The target was a poly-beta-hydroxybutyrate-responsive repressor from Rubrobacteraceae, or possibly one domain of it: MPPKVEARPKNWLEAVVLASLREQESYGYELMRRLTRFGAEATNPGTLYRTLRRMEREGWCTSEWETSKGGPARRRYSLTAAGEAYLDLWIAALEDYQRHVDALFNLYAGERS

The starting design was a 72-residue minibinder: SEEERRRLRRILMELFLEAAGQFFRFTDRVLRELEERGPGGISQERWERARRIIRELWREMQRILELLEELQ

Modelled complex:
């Protein structure tokens, strides 16, 4: 289901994960490392893995175990076609959000005068 | 090369995500302050500065997205 247009898009961590996976399939620890620079939510492994599990359940991404020589199996995450479409809708929601914020600022600036 | 393009796209996506994070954190802070104080509790100068910052962050995000489209 596409995200609703709101004053602030919800679940922006989902959008960050989708955007990261769009460019490159990743293991969870690589996503964690890439995303630490984007806020406390991305630096919490529990939150990230719960988000990934939810996204997989909803069909936005998929994962598979990879057996590596000389190392333990790892889960590799990749974006599905549905996830790509969802990311596009989320980016469109960002554009709506920006317009909404700008409109609110214009309104409140008038009220303050 | 294709590998160089893929590397540049990844770098640009990471920059986009950083800018988006700053944008959301700053706008969320401003909107929370508005809810707590109302429109009259924030000075005109502060509103104008916040608006400028938000627009600058948004423009940065847009520019990065334009570059990503060029590297498609």
């Amino acid at each position: 289901m596409p995200p609703k247009v709101e004053a602030r898009p919800k679940n922006w961590l989902e959008a960050v994960v989708l955007a990261s996976l769009r460019e490159q399939e990743s293991y969870g620890y690589e996503l964690m490392r890439r995303l630490t620079r984007f806020g406390a939510e991305a630096t919490n492994p529990g939150t990230l893995y719960r988000t990934l599990r939810r996204m997989e359940r909803e069909g936005w991404c998929t994962s598979e175990w990879e057996t590596s020589k000389g190392g333990p199996a790892r889960r590799r995450y990749s974006l599905t076609a549905a996830g790509e479409a969802y990311l596009d809708l989320w980016i469109a929601a960002l554009e709506d959000y920006q317009r909404h914020v700008d409109a609110l600022f214009n309104l409140y600036a008038g009220e303050r005068s | 090369s294709e590998e160089e393009r893929r590397r540049l796209r990844r770098i640009l996506m990471e920059l986009f995500l950083e800018a988006a994070g700053q944008f959301f954190r700053f706008t969320d802070r401003v909107l929370r302050e508005l809810e707590e104080r109302g429109p009259g509790g924030i000075s005109q100068e502060r509103w104008e500065r916040a608006r400028r910052i938000i627009r600058e962050l948004w423009r940065e995000m847009q520019r990065i997205l334009e570059l990503l489209e060029e590297l498609q």

The site was mostly helical, with hydrophobic target residues such as Trp12, Phe38, Leu94, Tyr97, Val101 and Phe105 accompanied by charged ones such as Arg8, Glu23, Arg37 and Asp102. The binder lay against it with two helices and the loop between them. Nothing was measured in the laboratory; all structures and effects were computed predictions. Each mutant was built from, and compared with, the best design so far, termed the baseline.

The first mutant was F16K+R51K. Binder Phe16 had grazed target Leu94, while Arg51 had packed on target Phe105 and hydrogen-bonded to Asn106. The binder was predicted to lose affinity relative to the baseline. No reliable pose emerged, but a charge beside a hydrophobic surface and the loss of arginine's flat, hydrogen-bonding head were both plausible causes.

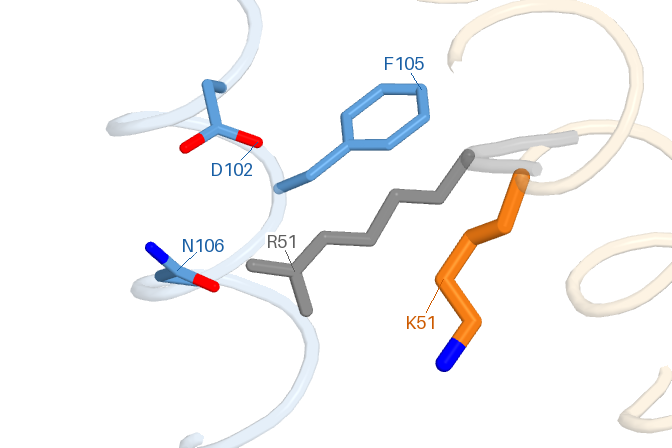
R51K laid onto the earlier pose near target Asp102, Phe105 and Asn106, with the old side chain gray, the new one orange and target residues blue. Throughout, dashed lines are the polar contacts of just the one model drawn; a bond that most other predictions lack is treated as absent in the text.

L17Y+I54L changed binder Leu17, which had rested on target Val16 and Phe38, and Ile54, which had rested on target Val101 and Phe105. The computed outcome was negative for binding. The mutant could not be placed with confidence; tyrosine may have been too bulky, or leucine the wrong shape.

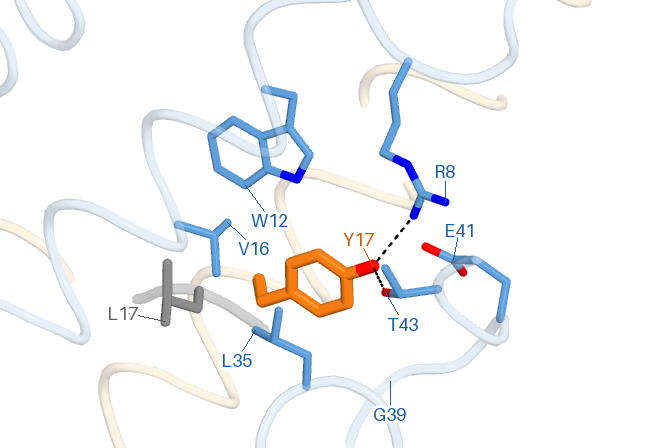
L17Y among target residues including Arg8, Trp12 and Val16.

E48D+Q72R altered two binder residues with no steady target contact. The prediction suggested a more potent binder, and the mutant became the baseline. Asp48 stayed clear of the target, whereas Arg72 formed a salt bridge with target Glu84, despite lying near the like-charged Arg22. Binder Met61 also settled on target Leu94. The new ion pair may have helped, although it was not tested alone.

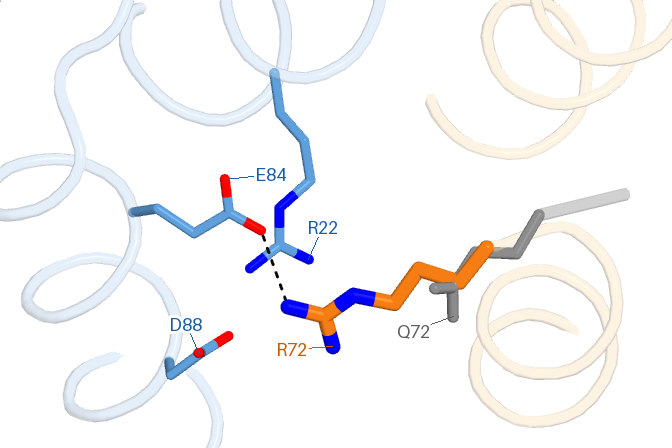
Q72R with target Arg22, Glu84 and Asp88.

In T27I+L68M, binder Thr27 had hydrogen-bonded to target Tyr97, and Leu68 had brushed target Glu23. A loss in affinity was predicted. Ile27 exchanged the hydrogen bond for packing on target Tyr97 and Val101, Met68 found no steady partner, and binder Met61 left target Leu94. These changes did not reveal which substitution was responsible.

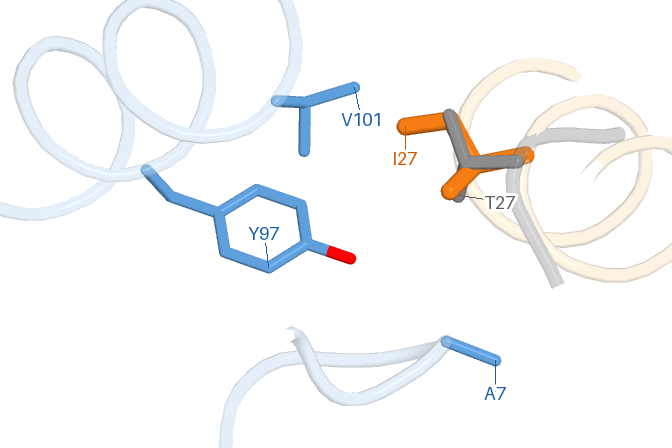
T27I with target Ala7, Tyr97 and Val101.

F24H+R55E replaced binder Phe24, which had nestled among target Arg8, Pro9, Trp12, Trp90, Leu94 and Tyr97, and Arg55, which had formed a salt bridge with target Asp102. The computed effect on binding was strongly negative, and no dependable pose remained. The smaller, more polar histidine probably suited this largely hydrophobic pocket poorly, and glutamate may have been repelled by target Asp102.

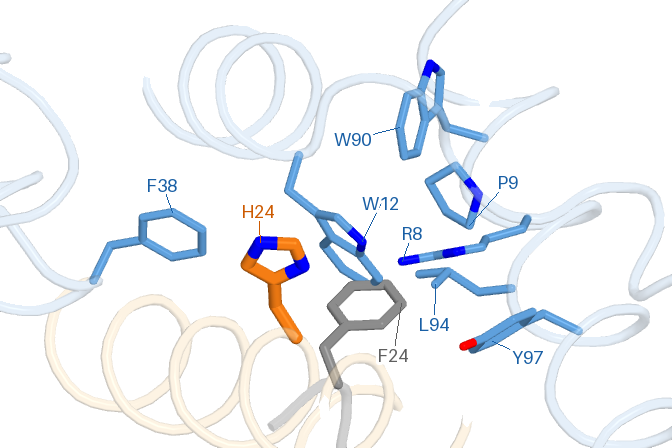
F24H with target residues including Pro9, Trp12, Trp90, Leu94 and Tyr97.

E18K+D28S removed two binder acids: Glu18, which had lain against target Phe38, and Asp28, which had paired with target Arg8. The mutant was expected to bind far less potently. Its pose was uncertain, but the shift toward positive charge may have been unfavorable near target Arg8 and Arg37.

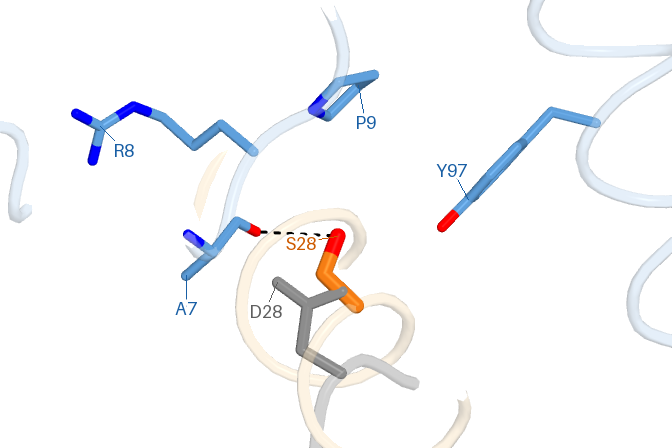
D28S with target Ala7, Arg8, Pro9 and Tyr97.

In G21A+Q62R, binder Gly21 had scarcely reached target Trp12, and Gln62 had lacked a steady contact. The binder was predicted to show a large gain in affinity, and both substitutions were carried forward. Ala21 packed on target Trp12 and Arg62 just reached target Glu95, although binder Met61 left target Leu94. Alanine may have filled a small gap while stabilizing the helix, and arginine offered a complementary charge; their shares could not be separated.

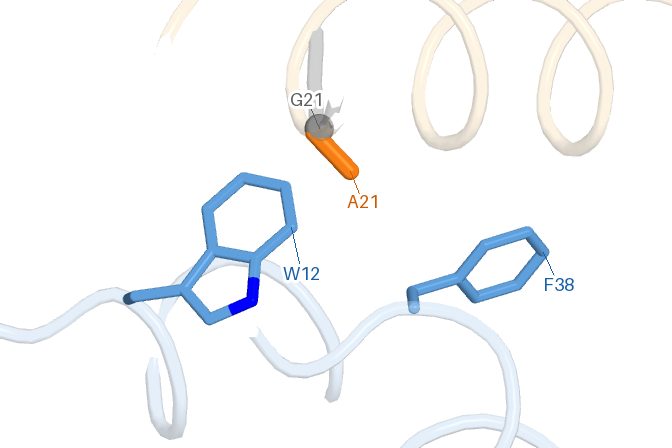
G21A with target Trp12 and Phe38.

R10S+D28Y changed binder Arg10, which had packed on target Gln24, and Asp28, still paired with target Arg8. The computed outcome was strongly negative for binding. Ser10 only skimmed target Glu23 and Arg34, and Tyr28 lay on target Glu6 and Ala7. Binder Glu14, Ala21 and Phe23 lost packing on target Phe38, Trp12 and Leu94, respectively, suggesting that the shortened arginine or the bulky new ring had unseated the first helix.

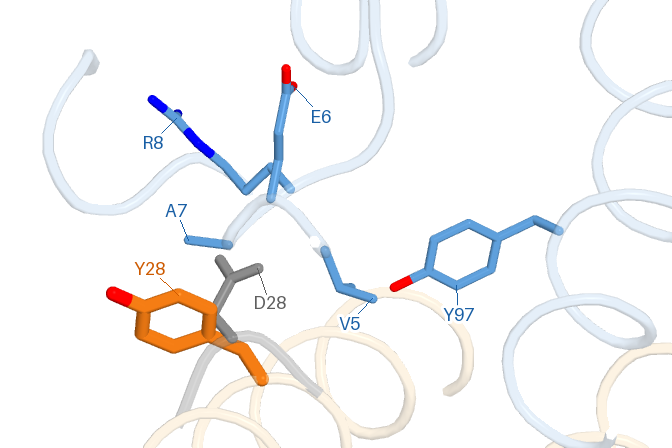
D28Y with target Val5, Glu6, Ala7, Arg8 and Tyr97.

In E14D+F23Y, binder Glu14 had paired with target Arg37 and touched Phe38, while Phe23 had packed on target Leu94, Tyr97 and Gln98. The pair was predicted to render the binder more potent and entered the baseline. Asp14 bridged both target Arg34 and Arg37, and Tyr23 kept its packing while adding a hydrogen bond to target Gln98. Binder Arg51 also engaged target Asp102, though Ala21 loosened from Trp12. Each substitution may have helped by adding a polar partner without changing its general character.

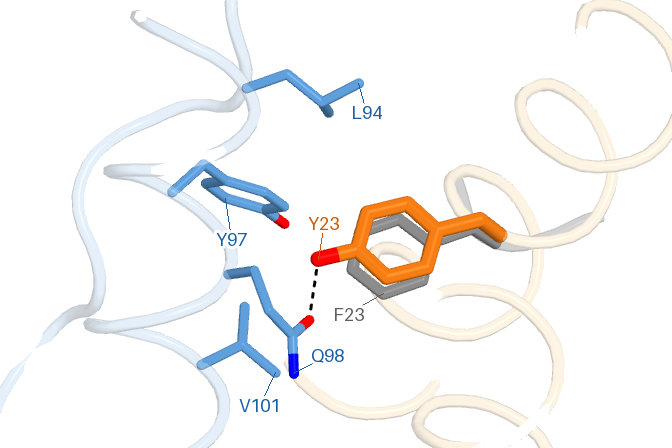
F23Y with target Leu94, Tyr97, Gln98 and Val101.

D28E+E66R lengthened binder Asp28, the partner of target Arg8, and reversed the charge of Glu66, which had no steady contact. Predicted affinity was on a par with the baseline, which was retained. Neither new residue held a target contact, so the salt bridge to Arg8 appeared dispensable. The earlier losses involving position 28 may instead have reflected its lost charge, its shape or the accompanying substitutions.

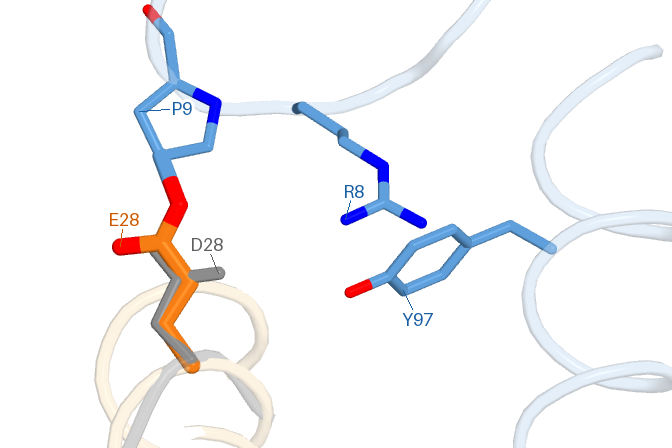
D28E with target Arg8, Pro9 and Tyr97.

F24W+I54Y enlarged binder Phe24, in the pocket around target Trp12, and Ile54, which lay on target Phe105. The computed result was strongly negative for binding. Tyr54 touched target Val101 and Phe105. Trp24 kept target Arg8 and Trp12 and reached Phe38, but lost Pro9, Trp90, Leu94 and Tyr97, while binder Leu17 and Ala20 came off Trp12. Tryptophan probably did not fit the pocket, although Tyr54 may also have contributed.

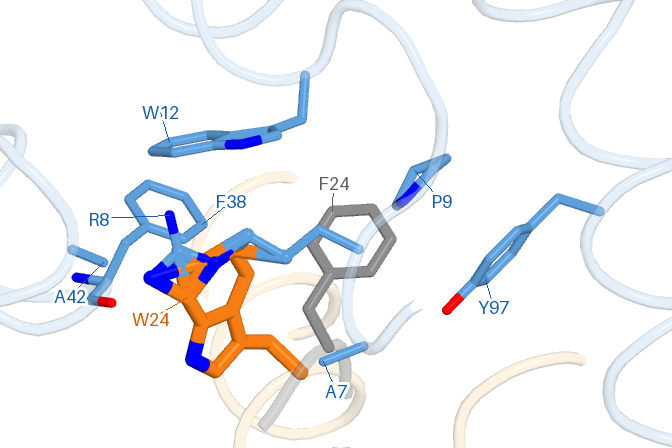
F24W with target residues including Arg8, Pro9, Trp12, Phe38 and Tyr97.

In L68N+R72Q, binder Leu68 had grazed target Glu23, and Arg72 had lain against target Arg22 while bridging Glu23 and Glu84. The mutant was expected to be about as potent as the baseline and was not kept. Neither new residue made steady contact. The terminal salt bridges thus seemed to matter little at this stage, perhaps because they were exposed and partly offset by repulsion from target Arg22.

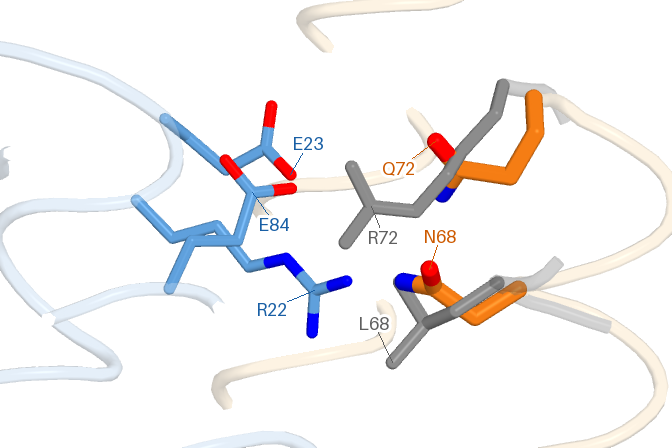
R72Q and L68N with target Arg22, Glu23 and Glu84.

A21I+R62L replaced binder Ala21, then lightly touching target Trp12 and Phe38, and Arg62, which had formed a salt bridge with target Glu95. A large loss in affinity was predicted. Ile21 packed on both rings, but binder Leu17 and Ala20 lost target Trp12, Glu18 lost its salt bridge to target Arg37, and Leu62 found no partner. Position 21 seemed to have room for a methyl group but not a branched chain, though the missing Glu95 bridge could also have counted.

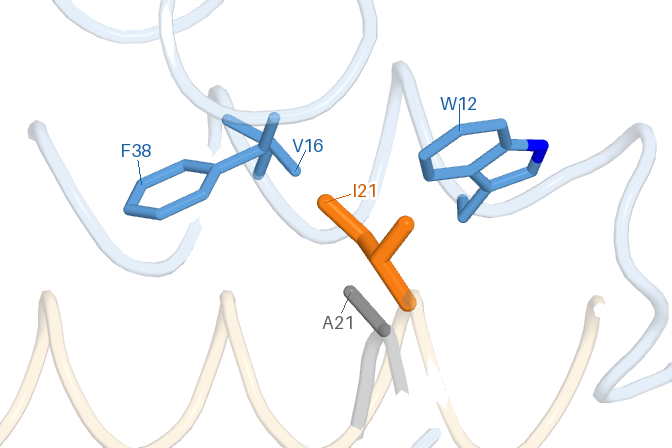
A21I with target Trp12, Val16 and Phe38.

R55T+R72M removed binder Arg55, paired with target Asp102, and Arg72, paired with target Glu23 and Glu84. The computed outcome was flat for binding, leaving the baseline unchanged. Neither replacement held a contact, so both arginines appeared expendable. The earlier F24H+R55E loss was therefore more likely due to the histidine or the introduced negative charge than to the broken salt bridge.

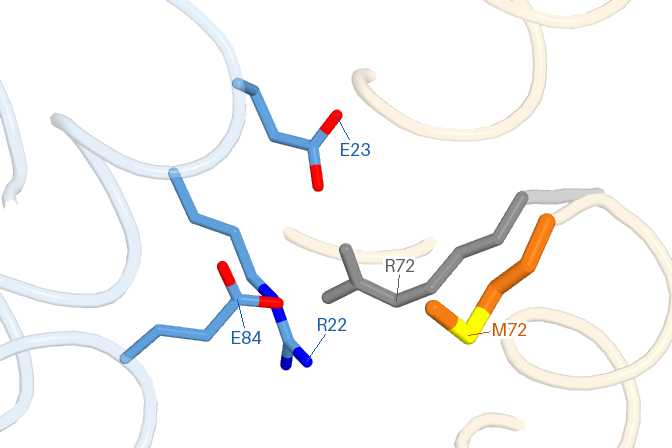
R72M with target Arg22, Glu23 and Glu84.

In E35D+P39A, binder Glu35 had lacked a steady contact, while Pro39 in the loop had packed on target Tyr108 and made a backbone hydrogen bond to Arg112. Potency was predicted to be essentially unchanged, and the baseline stood. Asp35 remained free and Ala39 preserved both contacts, which apparently did not require the proline ring.

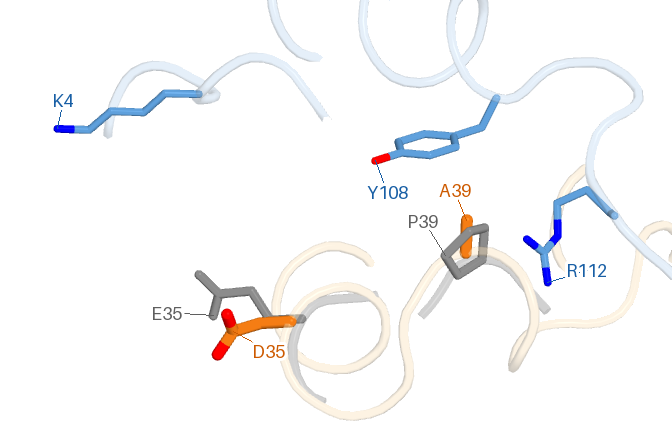
P39A and E35D with target Lys4, Tyr108 and Arg112.

T27I+R55N changed binder Thr27, which had packed on and hydrogen-bonded to target Tyr97, and Arg55, the partner of target Asp102. The binder was predicted to gain affinity, and the mutant became the baseline. Ile27 packed on target Tyr97 and Val101, and Asn55 hydrogen-bonded to target Gln98. Isoleucine plausibly suited that hydrophobic patch, but it had made the same contacts in the less favorable T27I+L68M mutant. The difference may have lain in the partner substitution or in the changes adopted between the two.

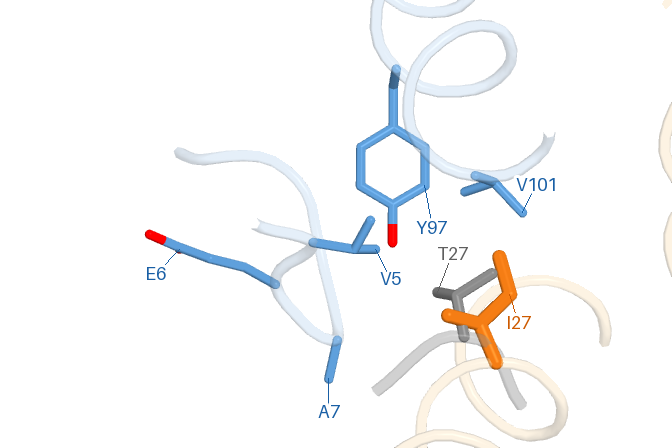
T27I with target Val5, Glu6, Ala7, Tyr97 and Val101.

In D28E+L31I, binder Asp28 had by then rested on target Ala7, and Leu31 on target Val5, Glu6 and Ala7. The computed effect on binding was neutral, and the mutant was not adopted. Glu28 kept target Ala7, and Ile31 kept Val5 and Ala7, suggesting that this target loop accommodated conservative changes.

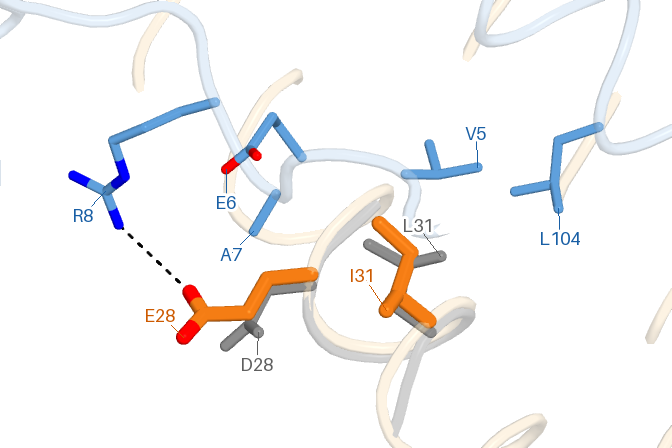
L31I and D28E with target Val5, Glu6, Ala7, Arg8 and Leu104.

The best design overall carried E14D+G21A+F23Y+T27I+E48D+R55N+Q62R+Q72R. It had a confidently modelled interface and was predicted to bind far better than the starting design. Its sequence was: SEEERRRLRRILMDLFLEAAAQYFRFIDRVLRELEERGPGGISQERWDRARRIINELWREMRRILELLEELR

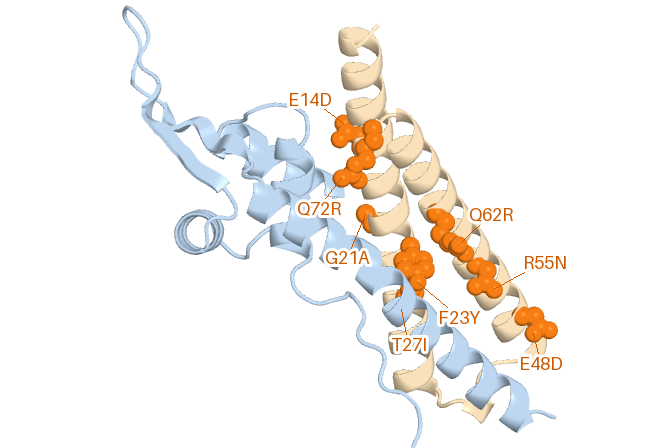
The final complex, with the target pale blue, the binder pale orange and the side chains that differ from the start as orange spheres.

Taken together, and allowing that substitutions were always tested in pairs, the predictions favored a closely fitted hydrophobic center. This meant phenylalanine at binder position 24 for the pocket around target Trp12, Trp90, Leu94 and Tyr97, a small alanine at 21, and aliphatic residues at 17, 54 and, less certainly, 27. Binder Trp47 and Trp58, never varied, covered target Phe105 and Leu94, respectively. Around this center, the favored designs had aspartate at 14 for target Arg34 and Arg37, tyrosine at 23 and asparagine at 55 for target Gln98, and arginines at 10, 51 and 62 for target Gln24, Asp102 and Glu95. Binder positions 35, 39, 66 and 72 appeared tolerant, and either acid served at 28. The predictions argued against mutants with added bulk at 17, 21, 24, 28 or 54, histidine at 24, lysine at 16 or 18, or an acid at 55 facing target Asp102.